The target is the small ribosomal subunit protein uS8c from Nephroselmis olivacea.

Target sequence: MIQDTIADMLTRIRNANAMRIYTVCMPMTSVAREIAVILETEGWIDSWKEASVNSLILRLKYRGAKQQPILTGLRRVSRSGCRVYVSAKEVPKVLGGMGTAIISTSKGIMTDREARNHRLGGEVICLIW

Starting minibinder: GESRIVRPRLKDGTRVRAHVFILPGPDGDLVWIRYRPEDAGPDASRSVVVPAPADFDDSFSLAFVAAVVDAQ

In silico complex, binder last:
């Protein structure tokens, strides 16, 4: 039984990166789509699309002849039974700005930079780097 | 993951209250430092995520935490 669809999404991406697979498929959810939008806009993935059977498809990025993944790490932070919240001023800067925190705020799911700019706190969903 | 509260002193003499979390993972460990000046309230809290140094896990080095906070 799947209890955390965000953790499942991150695990699928992590596994694909380890295998140097370019295409990752997962069930579509509204949160997964919003995360995919951020990953694309911030340059972590090449693109995403919705497939006909309620599926989300991501195209992963690699660099150089050794196919080093652009997305080097992913961590689920807030989870059922152990939610993690931050105030606007406490929104973390990840790896000096080379990484991204994805924050669920009252105004939607956004990056740490967007949350700071809007002076919003929220639930820290995951870290990307 | 493991967490501790430490109270390093910065270069300017300011004492900081830092709640330090280790975020372990297959891609290496990260350290999430949530901190504020000791005499300030929670509204002064800040946080950063940095790579864990080698051997960080054993005692949450005050010098490392102070250096990270000073760089902010």
């Amino acid at each position: 039984m799947i209890q955390d669809t965000i953790a499942d999404m991150l695990t699928r991406i992590r596994n694909a990166n380890a295998m140097r697979i370019y295409t990752v498929c997962m069930p579509m959810t509204s949160v997964a789509r919003e995360i995919a939008v951020i990953l694309e806009t911030e340059g972590w993935i090449d693109s995403w699309k919705e497939a006909s059977v309620n599926s989300l498809i991501l195209r992963l990025k690699y660099r150089g002849a050794k196919q080093q993944p652009i997305l080097t790490g992913l961590r689920r932070v807030s989870r059922s039974g152990c939610r993690v919240y931050v105030s606007a001023k406490e929104v973390p800067k990840v790896l000096g700005g080379m990484g991204t925190a994805i924050i669920s705020t009252s105004k939607g799911i956004m990056t740490d930079r967007e949350a700071r700019n809007h002076r919003l706190g929220g639930e820290v969903i995951c870290l990307i780097w | 993951g493991e967490s501790r509260i430490v109270r390093p002193r910065l270069k300017d003499g300011t004492r900081v209250r830092a709640h330090v979390f280790i975020l372990p993972g297959p891609d290496g460990d990260l350290v999430w430092i949530r901190y504020r000046p000791e005499d300030a309230g929670p509204d002064a809290s800040r946080s950063v995520v940095v790579p864990a140094p080698a051997d960080f896990d054993d005692s949450f080095s005050l010098a490392f935490v102070a250096a990270v906070v000073d760089a902010q």

Every structure and binding outcome here comes from computation rather than experiment.

## Variant 1: G25L/D27E

Problem: Binder loop residue Gly25 grazes target Arg75, and Asp27 grazes target Thr72 and Gly73. What does G25L/D27E do?

Solution: It is predicted to be harmful, so the starting design remains the current lead. Leu25 packs against target Arg75 and Trp129, while Glu27 only brushes target Arg14. Losing glycine's flexibility may cost more than the packing earns.

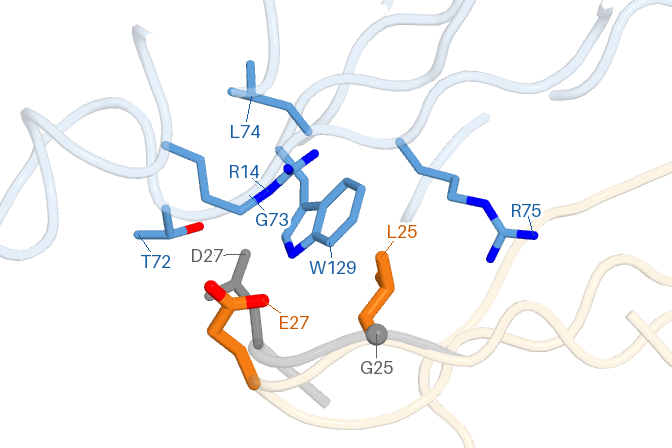
G25L/D27E near target Arg14, Arg75 and Trp129, with old side chains gray, new ones orange and target residues blue. Here and below, any dashes link polar atoms that lie close in one sampled model; some don't hold up in repeat predictions, and the text doesn't count them.

## Variant 2: W32F/S47T

Problem: On the binder's strands, Trp32 covers target Val84, Val86, Pro92 and Val124, and Ser47 hydrogen-bonds to target Glu90's backbone. Are the conservative edits W32F/S47T tolerated?

Solution: The pair is predicted to be very harmful, leaving no reliable binding pose. Phenylalanine may underfill the hydrophobic patch, though threonine could share the blame.

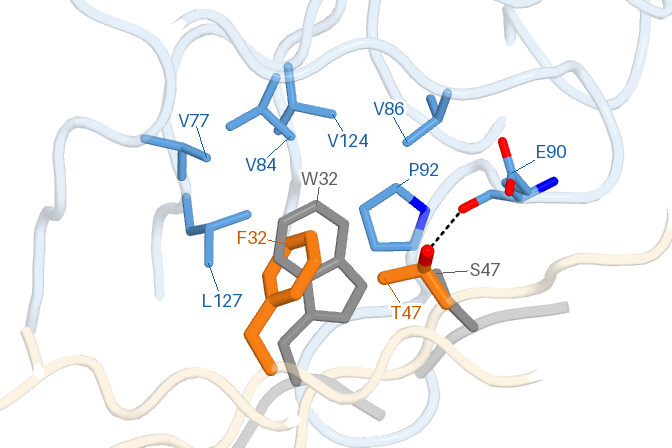
W32F/S47T with target Val84, Val86, Glu90, Pro92 and Val124.

## Variant 3: L30F/R34K

Problem: Binder strand residue Leu30 rests on target Trp129. Arg34, on the same strand, forms a salt bridge with target Glu90 and a hydrogen bond to target Tyr85's backbone. How does L30F/R34K fare?

Solution: Prediction marks it as very harmful, with no trustworthy complex. Keeping hydrophobicity and charge is apparently not enough when shapes change.

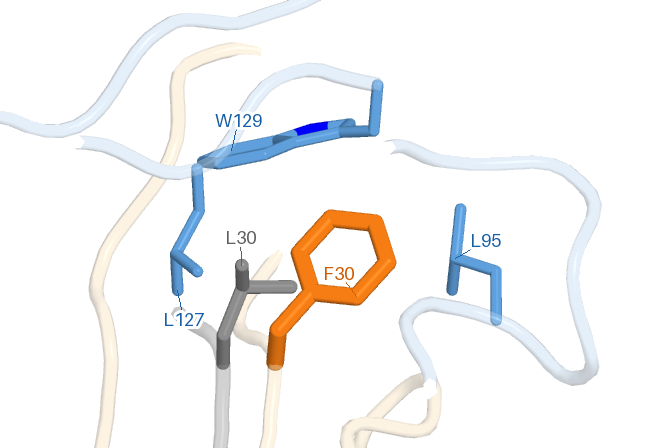
L30F with target Leu95, Leu127 and Trp129.

## Variant 4: R34T/S45Q/V48M

Problem: Binder Arg34 and loop residue Ser45 both meet target Glu90, while strand residue Val48 skims target Lys93. What follows from R34T/S45Q/V48M?

Solution: The combination is predicted to be harmful. All the new side chains make only glancing contact. Binder Asp27 gains a salt bridge to target Arg14, among other shifts, but the weakened hold on target Glu90 probably outweighs this.

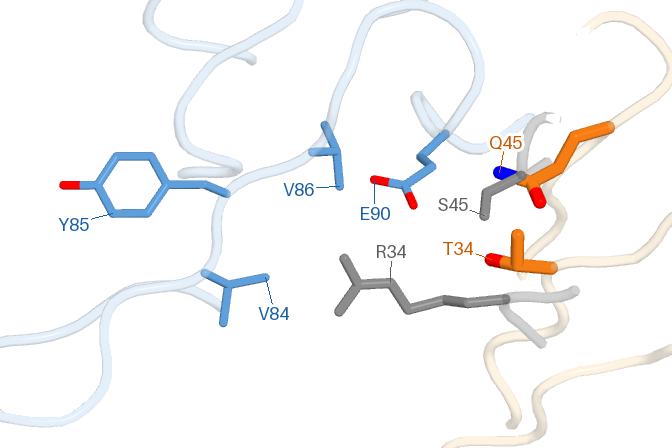
R34T/S45Q with target Tyr85, Val86 and Glu90.

## Variant 5: R46H/V48I

Problem: Binder strand residue Arg46 lies against target Lys89, positive beside positive, and Val48 hardly reaches target Lys93. What happens with R46H/V48I?

Solution: The predicted effect is very harmful, and the binder finds no convincing placement. Histidine should ease the repulsion, so charge does not explain this; lost arginine packing might.

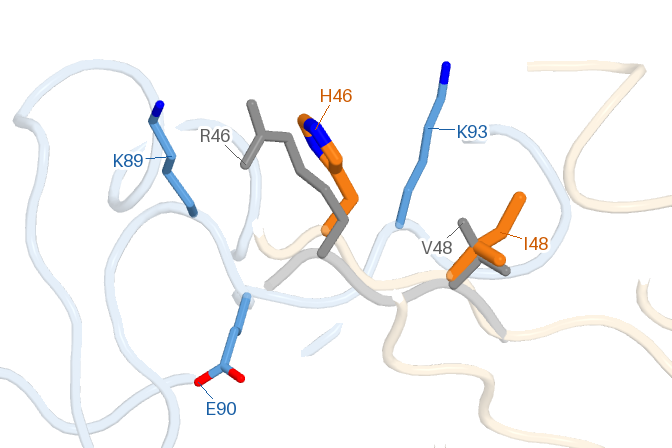
R46H/V48I with target Lys89, Glu90 and Lys93.

## Variant 6: L30M/S47K

Problem: Binder Leu30 touches target Trp129, and Ser47 bonds to target Glu90's backbone. How does L30M/S47K compare?

Solution: It is predicted to be very harmful, with no dependable pose. Lysine might seem a partner for glutamate, but it removes a short hydroxyl that probably suits the backbone contact. Methionine's share is unknown.

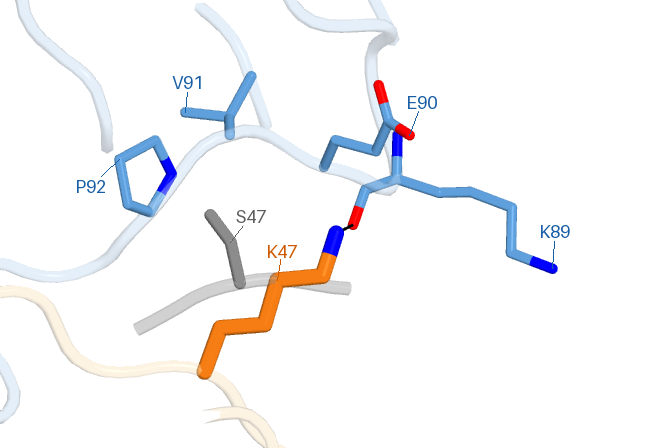
S47K with target Lys89, Glu90, Val91 and Pro92.

## Variant 7: L30V/S47Y/V49Q

Problem: Binder Val49 pairs its strand backbone with target Lys93 and Leu95 and packs on target Val94 and Leu127. Leu30 meets target Trp129, and Ser47 target Glu90. What about L30V/S47Y/V49Q?

Solution: These edits are predicted to be very harmful, and no credible complex forms. Tyrosine may crowd the strand, while glutamine brings a polar group to a greasy surface.

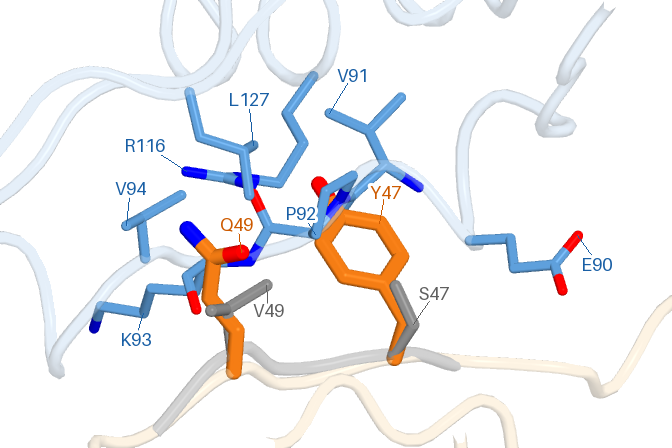
S47Y/V49Q laid onto the current lead's pose, with target Glu90, Pro92, Val94 and Leu127.

## Variant 8: F21L/R34Y

Problem: Binder strand residue Phe21 has no lasting target contact, whereas Arg34 bonds to target Glu90 and Tyr85. What does F21L/R34Y bring?

Solution: The pair is predicted to be helpful and becomes the current lead. Tyr34 packs on target Val86 and Glu90, and Leu21 stays off the interface. Binder Asp27 now reaches target Trp129 and the backbone of target Leu74, while binder Trp32 loses target Val86. A ring may supply enough surface to replace the salt bridge, although neither edit is tested alone.

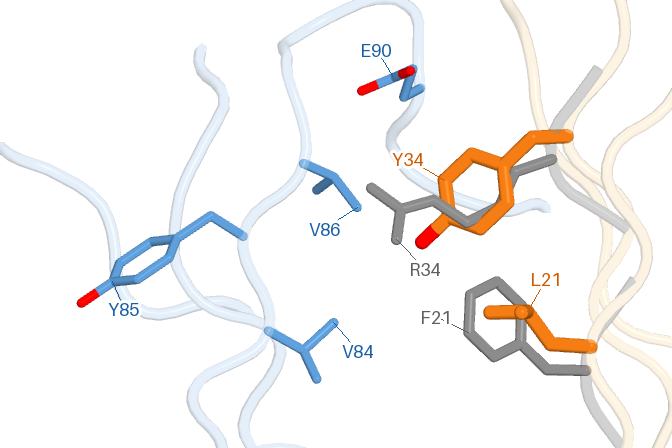
F21L/R34Y with target Val84, Tyr85, Val86 and Glu90.

## Variant 9: L23K/R46E/V49P

Problem: On the binder's strands, Leu23 makes a backbone hydrogen bond to target Arg75, Arg46 brushes target Lys89 and Glu90, and Val49 pairs with target Lys93 and Leu95. Where does L23K/R46E/V49P lead?

Solution: It is predicted to be very harmful, without a reliable pose. Proline lacks the backbone NH that strand pairing needs, making it the likeliest culprit, though the charge edits may contribute.

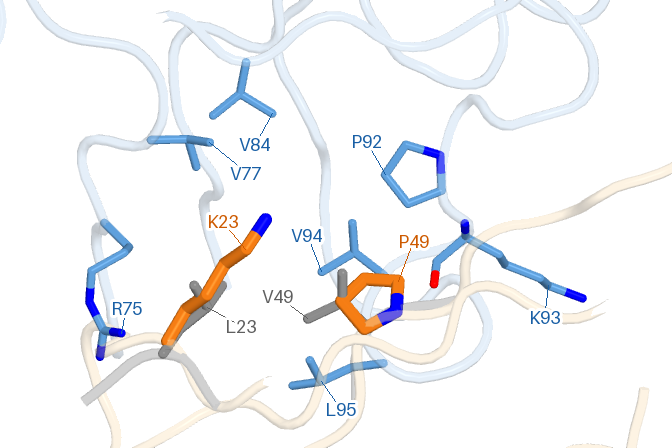
L23K/V49P laid onto the current lead's pose, with target Arg75, Lys93 and Leu95.

## Variant 10: L30E/D43F

Problem: Binder Leu30 leans on target Trp129, and loop residue Asp43 makes a backbone hydrogen bond to target Lys89. What is the effect of L30E/D43F?

Solution: A very harmful one is predicted, with the binder's position left uncertain. Placing a carboxylate on a hydrophobic surface is probably costly, since it must shed water.

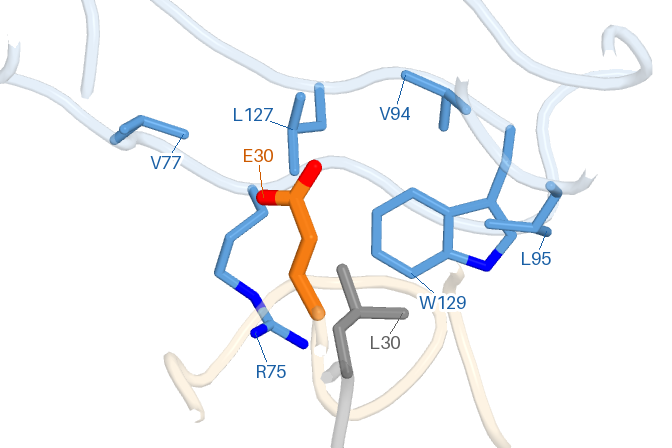
L30E laid onto the current lead's pose, with target Leu95, Leu127 and Trp129.

## Variant 11: P51R/F56Y

Problem: Binder strand residue Pro51 packs on target Leu95, and helix residue Phe56 makes no steady target contact. How does P51R/F56Y do?

Solution: It is predicted to be helpful and takes over as the current lead. Arg51 still packs on target Leu95, and Tyr56 remains off the interface. Binder Val49 regains target Val94, while Asp43 loses its bond to target Lys89. Replacing proline may relax the strand, but tyrosine could also act through the fold.

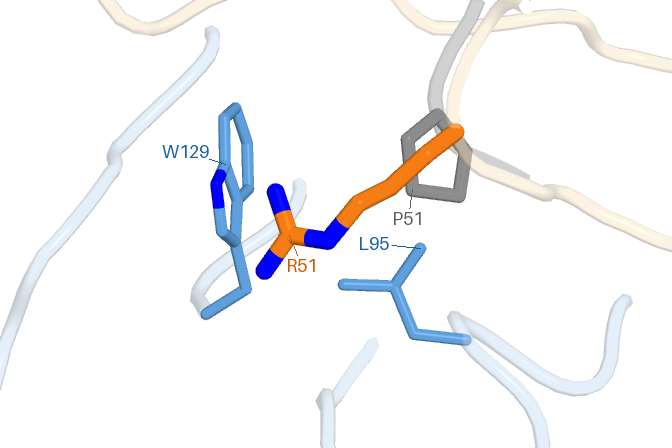
P51R with target Leu95 and Trp129.

## Variant 12: G25E/S47T/L62P

Problem: Binder Gly25 skims target Arg75, Ser47 bonds to target Glu90's backbone, and helix residue Leu62 is off the interface. What comes of G25E/S47T/L62P?

Solution: The set is predicted to be very harmful. Glu25 forms a salt bridge with target Arg75 and packs on target Trp129. Thr47 keeps serine's bond and adds contacts with target Pro92 and Lys93. However, binder Asp27 loses target Gly73, Leu74 and Trp129, suggesting that a side chain at 25 displaces the loop.

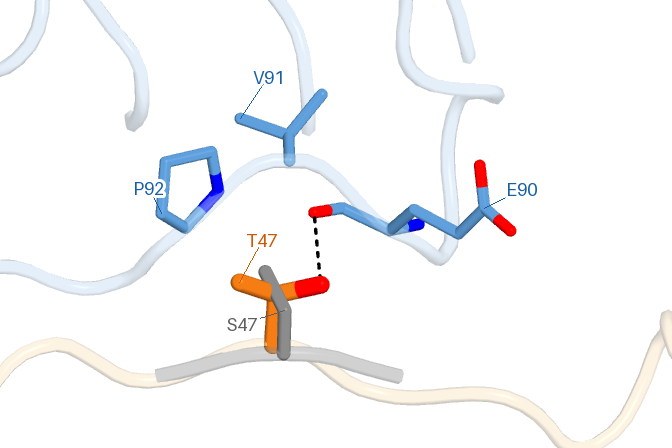
S47T with target Glu90, Val91 and Pro92.

## Variant 13: G25Q/L30F

Problem: Binder Gly25 lies lightly against target Arg75, and Leu30 packs on target Trp129. What does G25Q/L30F change?

Solution: Again the prediction is very harmful. Gln25 packs on target Arg75 and Trp129, and Phe30 on target Leu95 and Trp129. Binder Asp27 loses the same contacts as in variant 12, so the larger residues probably compete with it for space around the tryptophan.

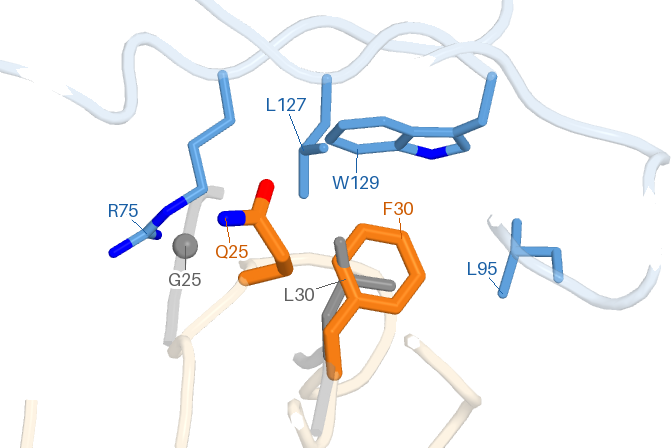
G25Q/L30F with target Arg75, Leu95 and Trp129.

## Variant 14: S45H/R51S

Problem: Binder Ser45 now hydrogen-bonds to target Glu90, and Arg51 packs on target Leu95. How does S45H/R51S turn out?

Solution: It is predicted to be very harmful. His45 only grazes target Lys89 and Glu90, and Ser51 scarcely meets target Leu95. The lost hydrogen bond and lost packing probably loosen both ends of this binder strand.

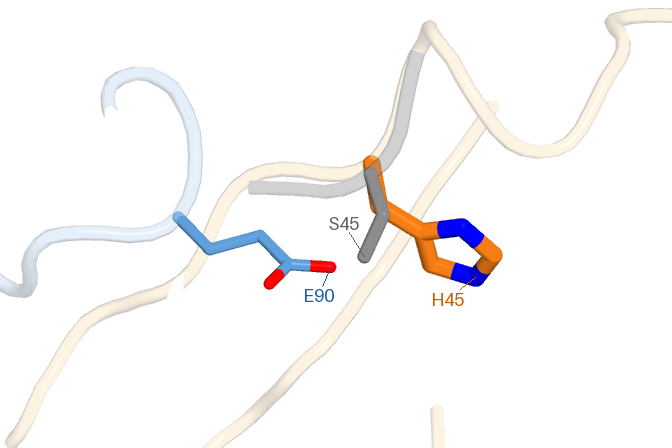
S45H with target Glu90.

## Variant 15: D27W/R51L

Problem: Binder Asp27 forms a salt bridge with target Arg14, bonds to target Leu74's backbone and packs on target Gly73 and Trp129. Arg51 touches target Leu95. What would D27W/R51L do?

Solution: Very harmful is the prediction, and no convincing pose emerges. Tryptophan is bulky and uncharged, so it probably cannot replace aspartate's polar bonds. Leucine's role is unresolved.

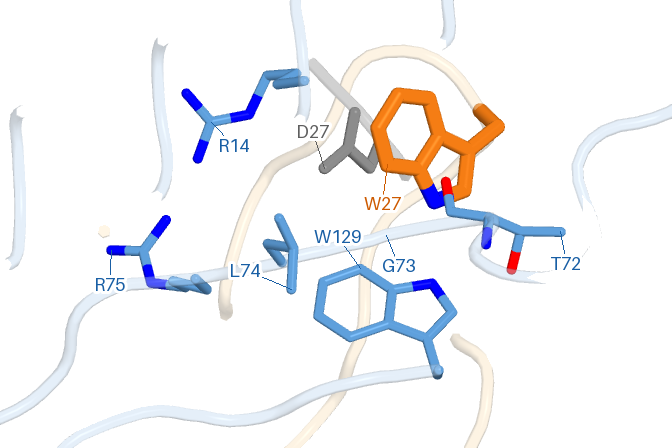
D27W with target Arg14, Gly73, Leu74 and Trp129.

## Variant 16: W32V/Y34W/D43M

Problem: Binder Trp32 covers target Val77, Pro92 and Val124, Tyr34 packs on target Glu90, and Asp43 brushes target Lys89. How is W32V/Y34W/D43M received?

Solution: The edits are predicted to be very harmful, leaving no dependable complex. Valine likely leaves the hydrophobic patch uncovered, and a larger ring at 34 may be poorly placed to compensate.

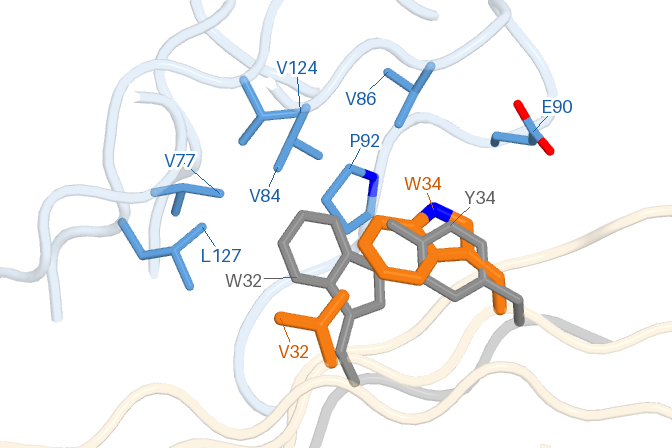
W32V/Y34W with target Val77, Glu90, Pro92 and Val124.

## Variant 17: L30V/S47R

Problem: Binder Leu30 sits on target Trp129, and Ser47 bonds to target Glu90's backbone. What results from L30V/S47R?

Solution: This is predicted to be very harmful, with no trustworthy pose. Arginine, like lysine and tyrosine, may be too large for position 47. Each came with an edit at 30, however, so the cause stays uncertain.

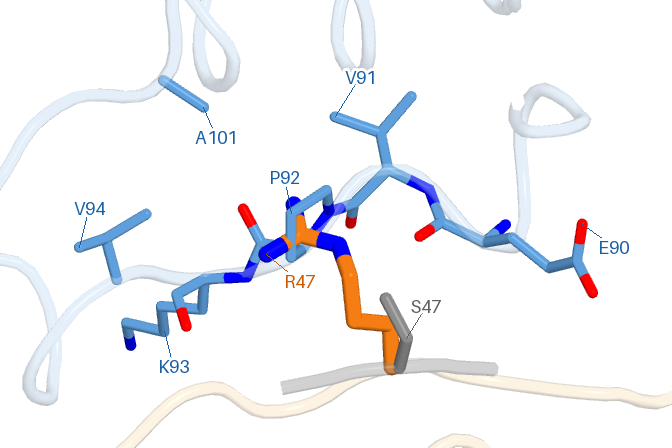
S47R laid onto the current lead's pose, with target Glu90, Val91 and Pro92.

## Variant 18: I22A/L62P/A63E

Problem: Binder strand residue Ile22 and helix residues Leu62 and Ala63 make no steady target contact. What does I22A/L62P/A63E do?

Solution: It is predicted to be helpful and becomes the current lead. The new residues also stay off the target, so contacts do not explain the gain; the binder's own fold may adjust. L62P appeared in variant 12 too, which makes it an unlikely sole cause of that setback.

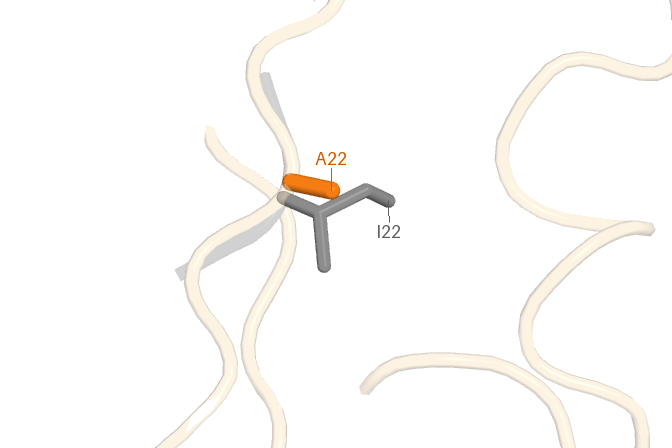
I22A, with no target residue close enough to draw.

## Variant 19: G28P/W32F/R51L

Problem: Binder loop residue Gly28 makes a backbone hydrogen bond to target Arg75. Trp32 covers target Val77, Val84, Pro92 and Val124, and Arg51 touches target Leu95. How does G28P/W32F/R51L compare?

Solution: The variant is predicted to be very harmful. Leu51 keeps its contact, but Phe32 loses target Val77 and Val84. Pro28 trades the hydrogen bond for packing on target Trp129, and binder Asp27 loses target Arg14, Gly73 and Leu74. A stiffened loop and a smaller ring probably both contribute.

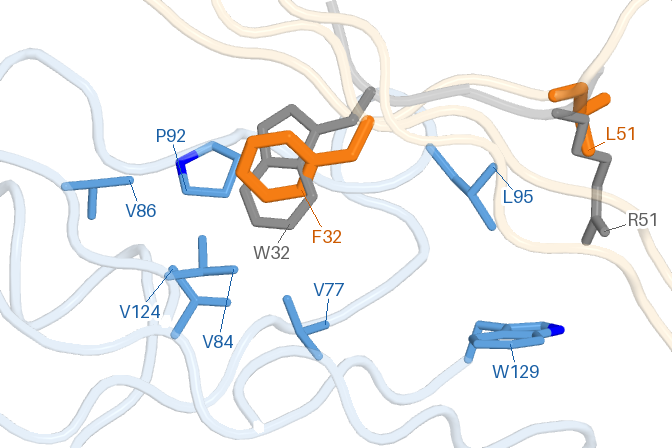
W32F/R51L with target Val77, Val84, Pro92, Leu95 and Val124.

## What the target wants

The best design is variant 18, carrying F21L/I22A/R34Y/P51R/F56Y/L62P/A63E. It has a confidently modelled interface and is predicted to bind far better than the start.

Final sequence: GESRIVRPRLKDGTRVRAHVLALPGPDGDLVWIYYRPEDAGPDASRSVVVRAPADYDDSFSPEFVAAVVDAQ

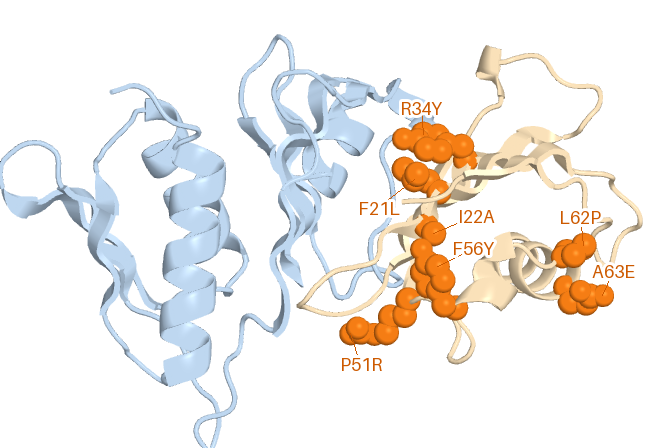
The final complex, with the target pale blue, the binder pale orange and side chains that differ from the start as orange spheres.

The predictions favor a binder strand whose Val49 pairs with the backbone of target Lys93 and Leu95 while packing on target Pro92, Val94 and Leu127. Beside it, they favor tryptophan at binder position 32 over target Val77, Val84, Pro92 and Val124, and leucine at 30 against target Trp129. Binder position 51 appears to need enough hydrocarbon to reach target Leu95, which arginine's stem supplies.

Around target Glu90, the favored binder residues are small serines at 45 and 47 for hydrogen bonding and tyrosine at 34 for packing. Binder Arg46 stays despite the like charge of target Lys89. In the binder loop, Asp27 pairs with target Arg14 and bonds to target Leu74's backbone, flanked by glycines at 25 and 28. The backbones of binder Leu23 and Gly28 hold target Arg75.

The predictions discourage bulk in that loop or at 47, proline at 49, polar groups on the hydrophobic surface and a smaller residue at 32. New contacts appear to be a poor trade when they displace Asp27. Because every variant combines edits, these preferences remain inferences.